The target is a DsrE family protein from Alphaproteobacteria.

Target sequence: MIQKTMDLLLVISSADATKIAAPLGEACARNDVDWGCFFTGDGVKTLADEDFSDLVASNCEEAVVCAEAWKDHMAGQDCPVDLGSQFHHSGLVAKADKVVSL

The binder is a 118-residue nanobody (VHH), starting from this sequence: EVQLVESGGRLVRTGGSLRLSCAASGSINSSFVRGWFRQAPGKEREVVALIFHIVNVTWHADFVKGRFTISRDNAKNTVYLQMNSLKPEDTAVYYCAAVNVLSGRRYWGQGTQVTVSS

Folding the sequences together gives this model.
């Protein structure tokens, strides 16, 4: 298995996180910062923003949505990002140099 | 506990320049995002510019790119917004913000009014 080292993991748990997460993701992309995302809780709602979901899908090194959170908050909608679990969350944290919560 | 105080908002003419300041007190470190939001009457608050200390990058919204510049003075624990080529559409209450990216805690200042006249 090839394990990627990423510079920054965003743990997105708030629906309001887009206002910070989108600029941060754009800045990471512009500055060649390898970044990833884990979406949980109300944070899955941030993926309803098309510009943000496009950025995540096209530029994140690794992005995972908590399946339970998606089911709870976004039922009936296609998830634009891979679904996973808290085990995936732990794996992402282990790969990241820095972790932020939003 | 973090407290933020904005200053520098005033009336300026179109094409003018203004520098906003945001002094922070309390425990601010590199785990904080610092920045500026604005809210015009009848509109939602929108992000203007941010400093991401944890990865040492800045970000500016497209509607201010090339005109506004965010900066920091670490000795004064202060973040600035240099606003050039001001337009009437820049009229708003400007808020500074700090977000602890380890805890998710968010702090806001009370706001400073910027008014750009034609």
């Amino acid at each position: 298995m090839i394990q990627k080292t990423m510079d920054l993991l965003l743990v997105i748990s708030s629906a309001d996180a887009t206002k910070i997460a989108a600029p941060l993701g754009e800045a990471c992309a512009r500055n060649d910062v390898d970044w990833g995302c884990f979406f949980t809780g109300d944070g899955v709602k941030t993926l309803a923003d098309e510009d943000f979901s496009d950025l995540v899908a096209s530029n994140c090194e690794e992005a995972v949505v908590c399946a339970e959170a998606w089911k709870d908050h976004m039922a009936g909608q296609d998830c634009p990002v891979d679904l996973g679990s808290q085990f995936h969350h732990s794996g992402l944290v282990a790969k990241a140099d820095k972790v932020v919560s939003l | 506990e973090v407290q933020l105080v904005e200053s520098g908002g005033r009336l300026v003419r179109t094409g003018g320049s203004l520098r906003l300041s945001c002094a922070a007190s309390g425990s601010i470190n590199s785990s904080f995002v610092r920045g500026w939001f604005r809210q015009a009457p009848g509109k939602e608050r929108e992000v203007v510019a941010l400093i991401f200390h944890i990865v040492n990058v800045t970000w500016h919204a497209d509607f201010v790119k090339g005109r506004f510049t965010i900066s920091r003075d670490n000795a004064k624990n202060t973040v600035y917004l240099q606003m050039n080529s001001l337009k009437p559409e820049d009229t708003a209450v400007y808020y500074c913000a700090a977000v602890n990216v380890l805890s998710g805690r968010r702090y806001w200042g009370q706001g400073t009014q910027v008014t750009v006249s034609s």

The site combines a helical face, including target I20, P23, L24, E26 and A27, with strand residues L8 and K98 to L102 and nearby loops. The starting binder covers it mostly with CDR2, while binder V101 in CDR3 pairs its backbone with target S101. Numbering is sequential along each chain and follows no antibody scheme. All structures and outcomes here are computed, and none comes from an assay.

## Variant 1: L50Y

What happens when L50Y puts an aromatic ring in CDR2?

Prediction: The variant binds far more tightly in the model, and L50Y is carried forward. Tyrosine lies against target I20 and P23, as leucine does, and its broad ring may cover them better in this setting. The binder also gains packing elsewhere, with V55 on target V33, W59 on target E26 and V101 on target L102, although V101 loses its backbone hydrogen bond to target S101.

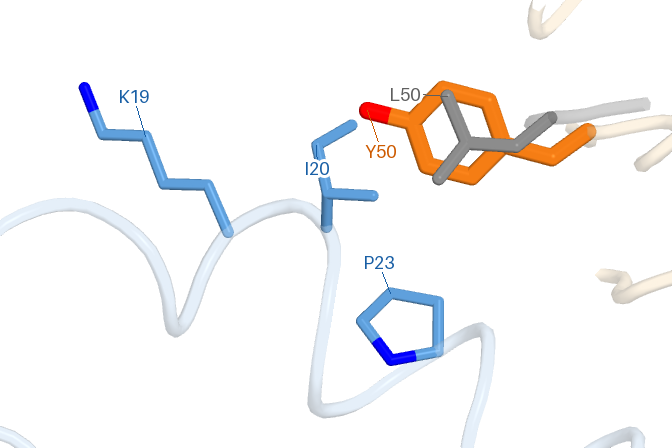
L50Y, with the old side chain in gray, the new one in orange and target K19, I20 and P23 in blue. Dashes in these pictures mark polar contacts in a single prediction; a bond that most other predictions lack is treated as absent in the text.

## Variant 2: F52L and I54Y

Can F52L and I54Y shift an aromatic ring farther along CDR2?

Prediction: Computed binding goes down sharply. In the best design so far, binder F52 covers target P23, L24 and A27, while binder I54 rests on target K98 and V100 and makes a backbone hydrogen bond to K98. The variant has no reliable placement, so its new contacts are unknown.

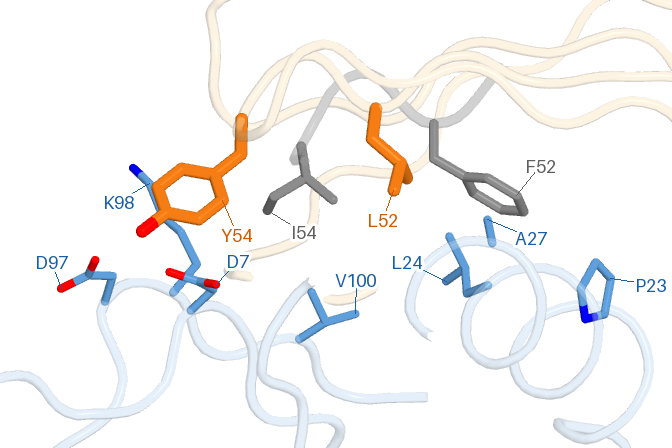
F52L and I54Y near target P23, L24, A27, K98 and V100.

## Variant 3: F52L and V55L

What if F52L is paired with V55L instead?

Prediction: This is a much poorer predicted binder, with no dependable pose. Binder V55 normally sits against target L8 and V33. Leucine is longer and might crowd them, but its effect cannot be separated from losing the ring at 52.

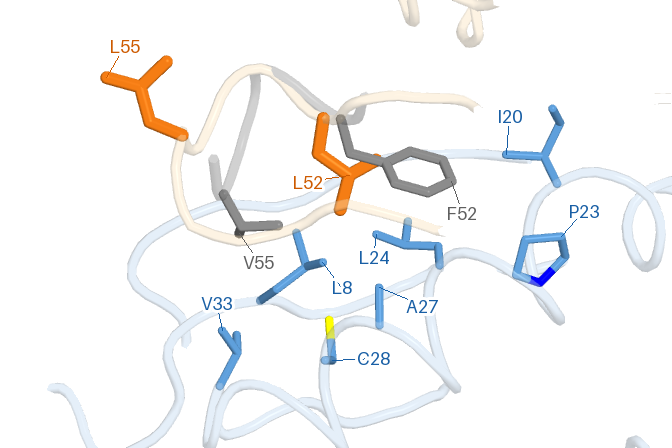
F52L and V55L laid onto the earlier design's pose, near target L8, P23, L24 and V33.

## Variant 4: Y50I

How does the design respond to Y50I alone?

Prediction: Predicted affinity is far lower. Binder Y50 lies on target I20 and P23, whereas the isoleucine variant cannot be placed with confidence. Isoleucine is nonpolar but branches next to the backbone, which suggests that shape matters here as well as hydrophobicity.

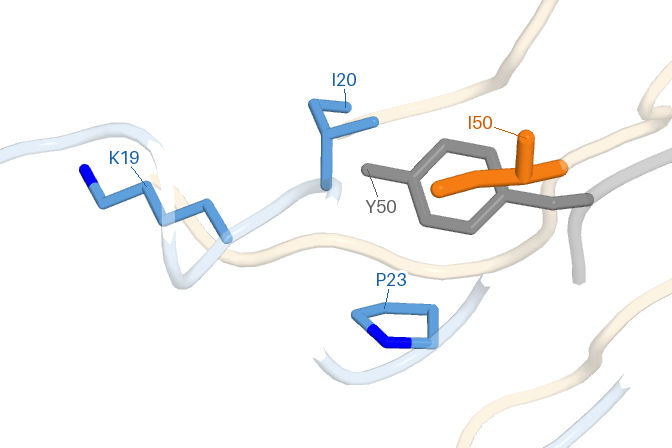
Y50I beside target K19, I20 and P23.

## Variant 5: I54D and W59Q

What comes of making CDR2 more polar with I54D and W59Q?

Prediction: The pair is predicted to destabilize the complex severely, leaving its geometry uncertain. Binder W59 lies against target P23 and E26 and hydrogen-bonds to E26. Glutamine can also donate a hydrogen bond, and aspartate could attract target K98, but both edits remove nonpolar surface, a plausible cause of the loss.

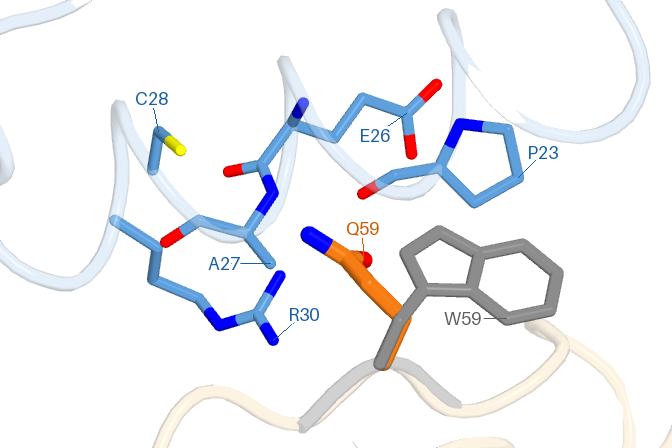
W59Q laid onto the earlier design's pose, near target P23, E26, A27 and R30.

## Variant 6: W59M

Can a flexible nonpolar side chain, through W59M, stand in for tryptophan?

Prediction: The variant is expected to bind much more weakly, and no clear pose emerges. Methionine has neither the flat ring that meets target P23 nor the NH that bonds to target E26. Either feature, or both, may be what this position needs.

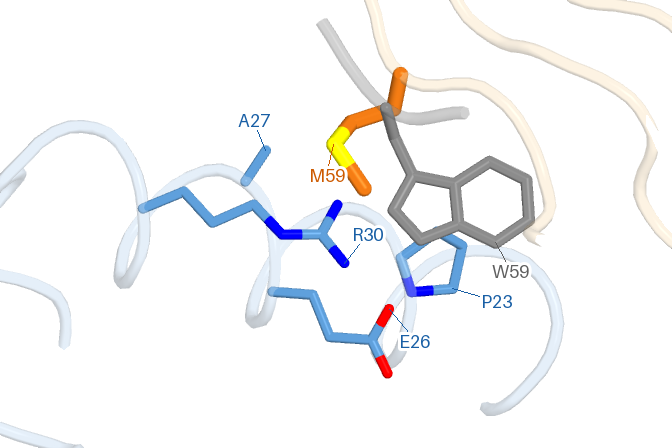
W59M with target P23, E26, A27 and R30.

## Variant 7: I54L and V57W

What do I54L and V57W do together?

Prediction: Computed binding falls steeply, with no trustworthy placement. Binder V57 fits against target A27 and N31, where tryptophan may be too bulky. The altered branching at 54, next to target K98 and V100, could also contribute.

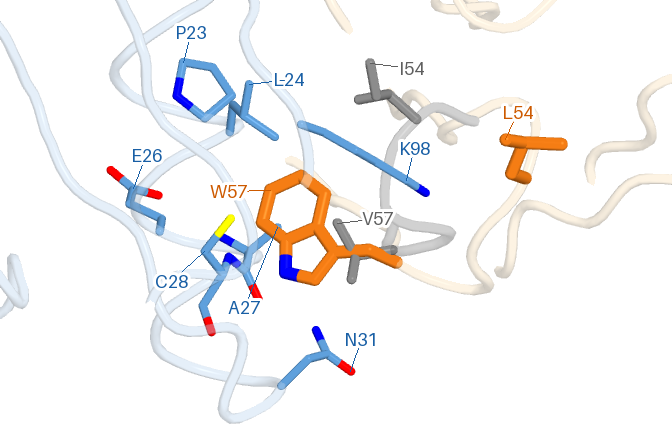
V57W and I54L laid onto the earlier design's pose, near target A27, N31 and K98.

## Variant 8: Y50F and F52I

How does the helical face take to Y50F and F52I?

Prediction: Predicted affinity is much lower. The edits remove a hydroxyl at 50 and a ring at 52, from two side chains that share target P23. Without a reliable structure, the loss cannot be assigned to either.

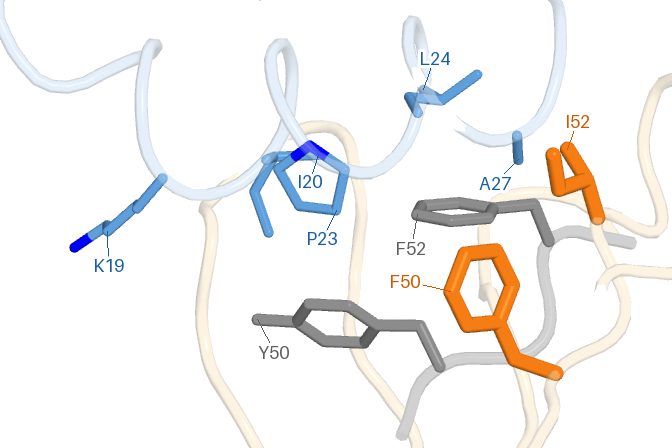
Y50F and F52I near target I20, P23, L24 and A27.

## Variant 9: Y50A and I54L

What follows when Y50A accompanies I54L?

Prediction: The result is a far poorer predicted binder whose pose is unresolved. Alanine is probably too short to cover target I20 and P23 as tyrosine does, though I54L may share the responsibility.

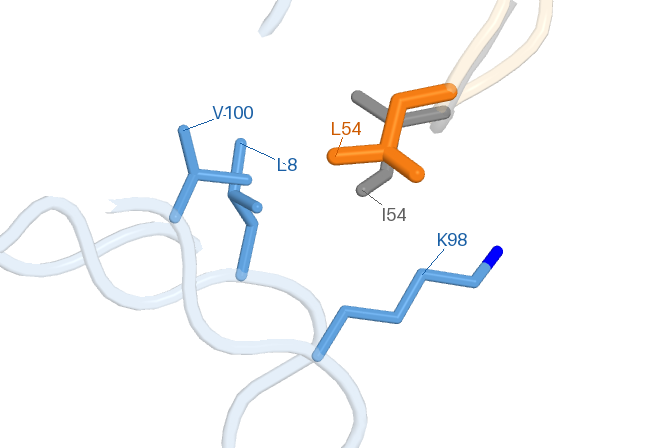
I54L beside target L8, K98 and V100.

## Variant 10: F52N and V57H

Do the polar side chains of F52N and V57H suit the helix?

Prediction: They are predicted to destabilize the complex greatly, and no convincing pose is found. Asparagine seems a poor match for the nonpolar target P23, L24 and A27. Histidine is larger than valine and may fit awkwardly by target A27 and N31.

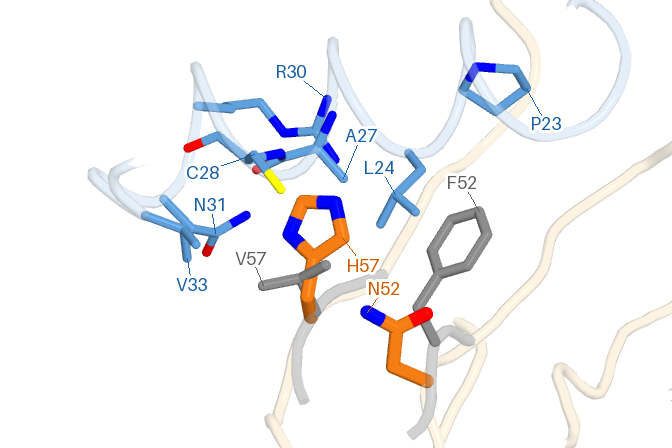
F52N and V57H laid onto the earlier design's pose, near target P23, L24, A27 and N31.

## Variant 11: F52L

What does F52L do by itself?

Prediction: Computed binding goes far down, and the binder's placement becomes uncertain. Leucine keeps the nonpolar character, so the ring's size or flatness probably matters over target P23, L24 and A27. This edit could account for variants 2 and 3, although that does not show its partners there to be harmless.

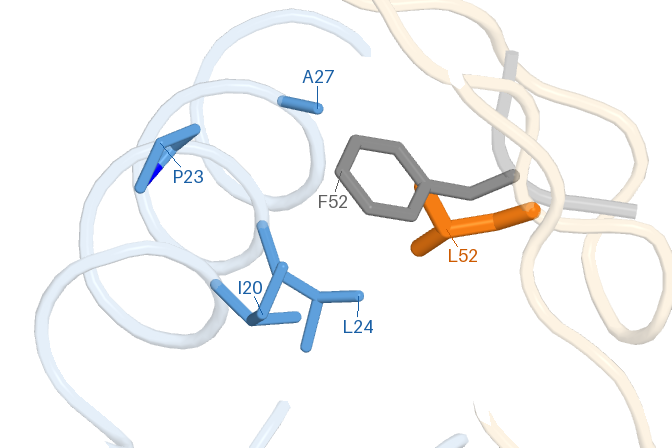
F52L with target I20, P23, L24 and A27.

## Variant 12: F32Y and T58I

What is the effect of F32Y in CDR1 together with T58I in CDR2?

Prediction: Predicted affinity is about the same, and neither edit is kept. Neither ring at binder position 32 engages the target steadily. Binder T58 has a backbone hydrogen bond to target R30, while I58 only grazes target A27 and N31. Binder W59 also stops packing against target E26, yet these changes carry no evident net cost.

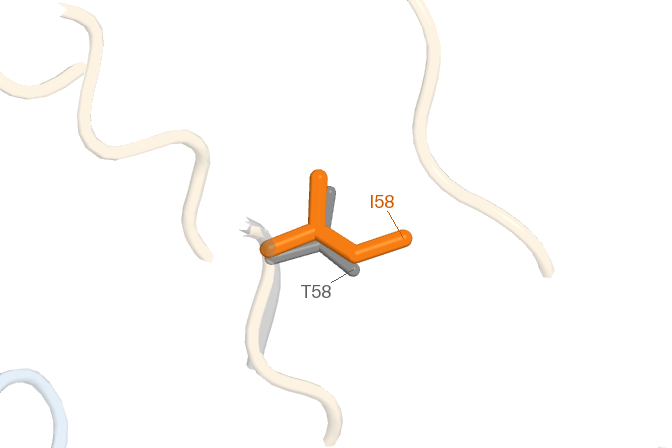
T58I, with no target residue near enough to be drawn.

## Variant 13: Y50F and I54L

How do two conservative edits, Y50F and I54L, fare together?

Prediction: The variant is predicted to bind far more weakly and lacks a credible pose. Position 50 keeps the ring that meets target I20 and P23, and position 54 keeps its size. The missing hydroxyl, the shifted branch or both may matter, as neither edit is isolated.

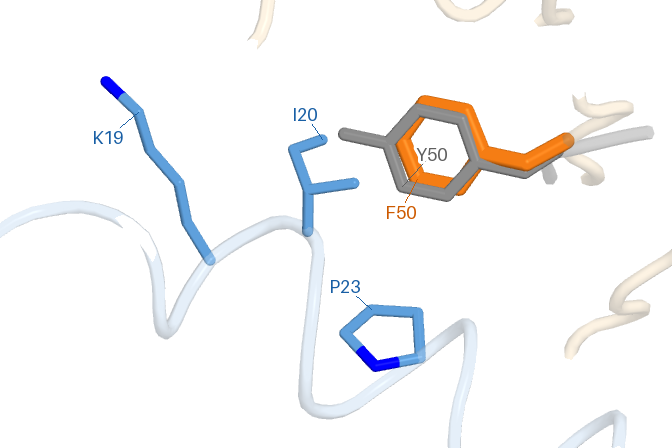
Y50F beside target K19, I20 and P23.

## Variant 14: I54V

Does I54V, which shortens the side chain by one carbon, make a difference?

Prediction: Modelled affinity is far lower, with no secure placement. Valine retains the branch next to the backbone, so the full reach of isoleucine toward target K98 and V100 appears important.

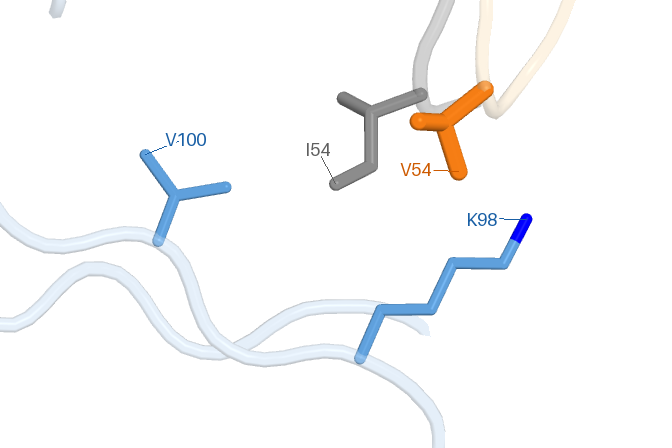
I54V laid onto the earlier design's pose, beside target K98 and V100.

## Variant 15: V33I and Y50L

What happens when V33I in CDR1 comes with Y50L, which restores the starting leucine?

Prediction: This is a better predicted binder and becomes the best design so far. Binder V33 only brushes target I20, and I33 brushes target V100 too. Binder L50 rests on target P23, without tyrosine's packing on I20.

Elsewhere, binder V101 and G104 gain backbone pairing with target S101, and binder R45 gains a backbone hydrogen bond to target K19. Binder W59 loses packing on target E26, as does V101 on target L102. Since tyrosine outperforms leucine in variant 1, I33 probably makes the difference, perhaps by adjusting how the loops sit.

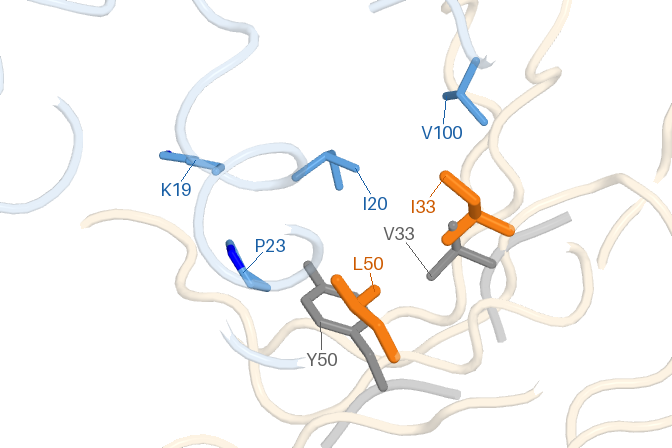
V33I and Y50L near target K19, I20, P23 and V100.

## Variant 16: T58I and L102D

How does T58I fare alongside L102D in CDR3?

Prediction: Computed binding goes up, and both edits are carried forward. Binder position 58 only skims target A27 either way. Binder L102 has little contact with target S101, whereas D102 makes a backbone hydrogen bond to it.

Binder R106 gains a hydrogen bond to target S14 and loses one to the backbone of target D16. Binder G104 lets go of target S101, and binder F52 of target A27. The unchanged outcome of variant 12 hints that L102D matters more, but neither edit is tested alone.

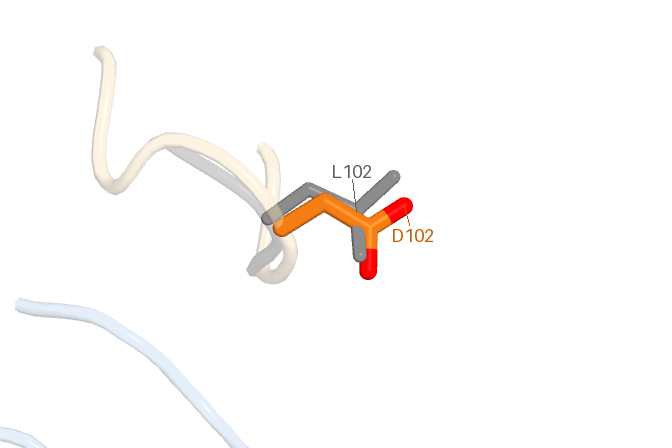
L102D, with no target residue close enough to be shown.

## Variant 17: V57L and V101A

What if V57L lengthens one side chain while V101A shortens another?

Prediction: Predicted affinity is essentially unchanged, so the best design so far stays. Binder L57 keeps target A27 and N31 and also reaches C28. Binder A101 still meets target V100 and pairs with S101, a backbone interaction that needs no large side chain. Binder F37 gains packing on target K19, while V55 loses it on target V33.

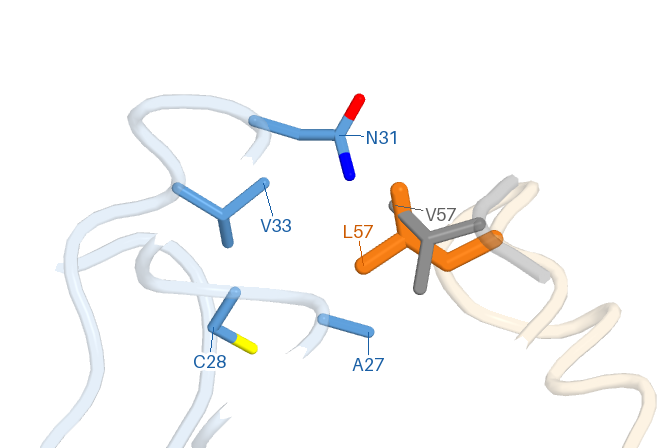
V57L with target A27, C28, N31 and V33.

## Variant 18: F52L and R106Y

How does this design respond to F52L with R106Y?

Prediction: It is predicted to bind more weakly, and the edits are dropped. Binder L52 still contacts target P23 and L24. Binder Y106 lies against target I20 and L102 but gives up arginine's hydrogen bond to target S14 and salt bridge with D16. Binder V55 shifts from target L8 and V33 to L24. The lost polar interactions may outweigh the new packing, though F52L could contribute too.

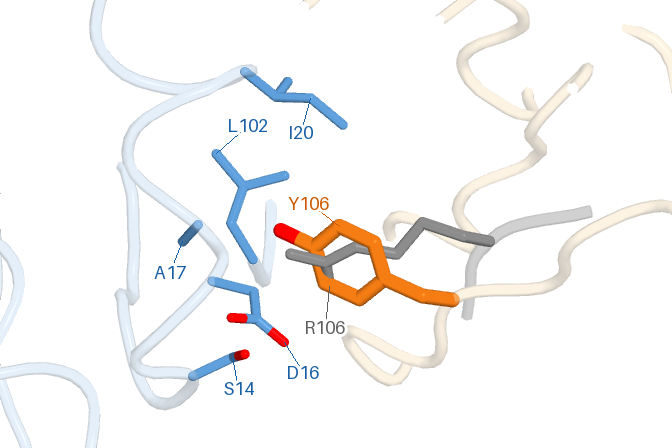
R106Y near target S14, D16, I20 and L102.

## Variant 19: F52L and I54Y

What do F52L and I54Y, the edits of variant 2, do in this background?

Prediction: Computed binding goes down, less steeply than before, and the pair is not kept. Binder position 52 leaves target P23 and L24 for L8. Binder Y54 keeps target K98 and hydrogen-bonds to the backbone of target D7, but loses V100. A new salt bridge between binder D62 and target R30 apparently does not make up for the displaced nonpolar packing.

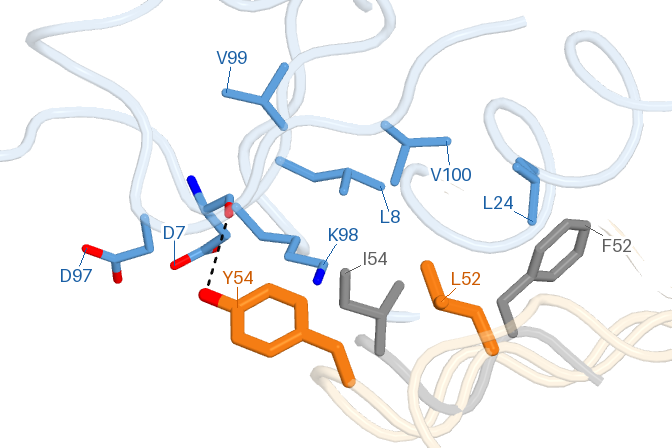
F52L and I54Y near target D7, L8, L24, K98 and V100.

## What the predictions favor

The best design overall is variant 16, which differs from the start by V33I, T58I and L102D and is predicted to bind far more tightly.

Final sequence: EVQLVESGGRLVRTGGSLRLSCAASGSINSSFIRGWFRQAPGKEREVVALIFHIVNVIWHADFVKGRFTISRDNAKNTVYLQMNSLKPEDTAVYYCAAVNVDSGRRYWGQGTQVTVSS

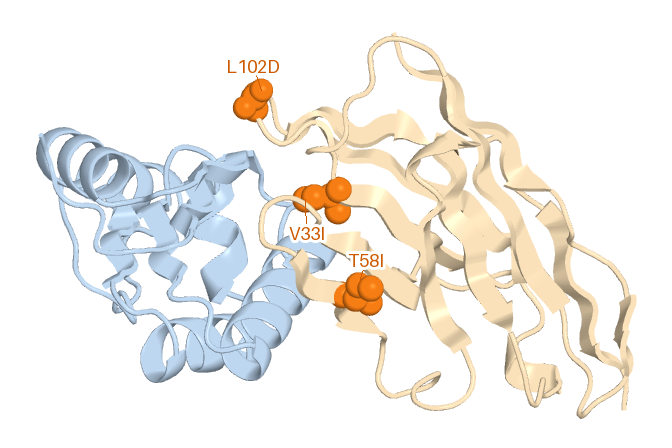
The final complex, with the target in pale blue, the binder in pale orange and side chains that differ from the start as orange spheres.

The predictions favor a closely fitted, largely nonpolar CDR2. That means an aromatic F52 over target P23 and L24, isoleucine at 54 against target K98 and V100, and W59 on target P23 and A27 with a hydrogen bond to E26. Modest aliphatic side chains complete the patch, with V55 on target L8 and V33, and valine or perhaps leucine at 57 on target A27 and N31. Position 50 suits a sizeable side chain over target I20 and P23, but should be judged in context: tyrosine leads when the binder has V33, while leucine together with I33 does better still.

Around this patch, the favored contacts are polar. Binder V101 and D102 make backbone hydrogen bonds to target S101, the positive R106 engages target S14 and D16, and framework E44 and R45 hold target K19 through a salt bridge and a backbone hydrogen bond.

The clearest edits to avoid are Y50I, F52L, I54V and W59M, each of which alone greatly lowers predicted affinity in the Y50 design. Polar replacements within the patch, rings at 57 and loss of R106 also look unfavorable, though that evidence comes only from paired edits.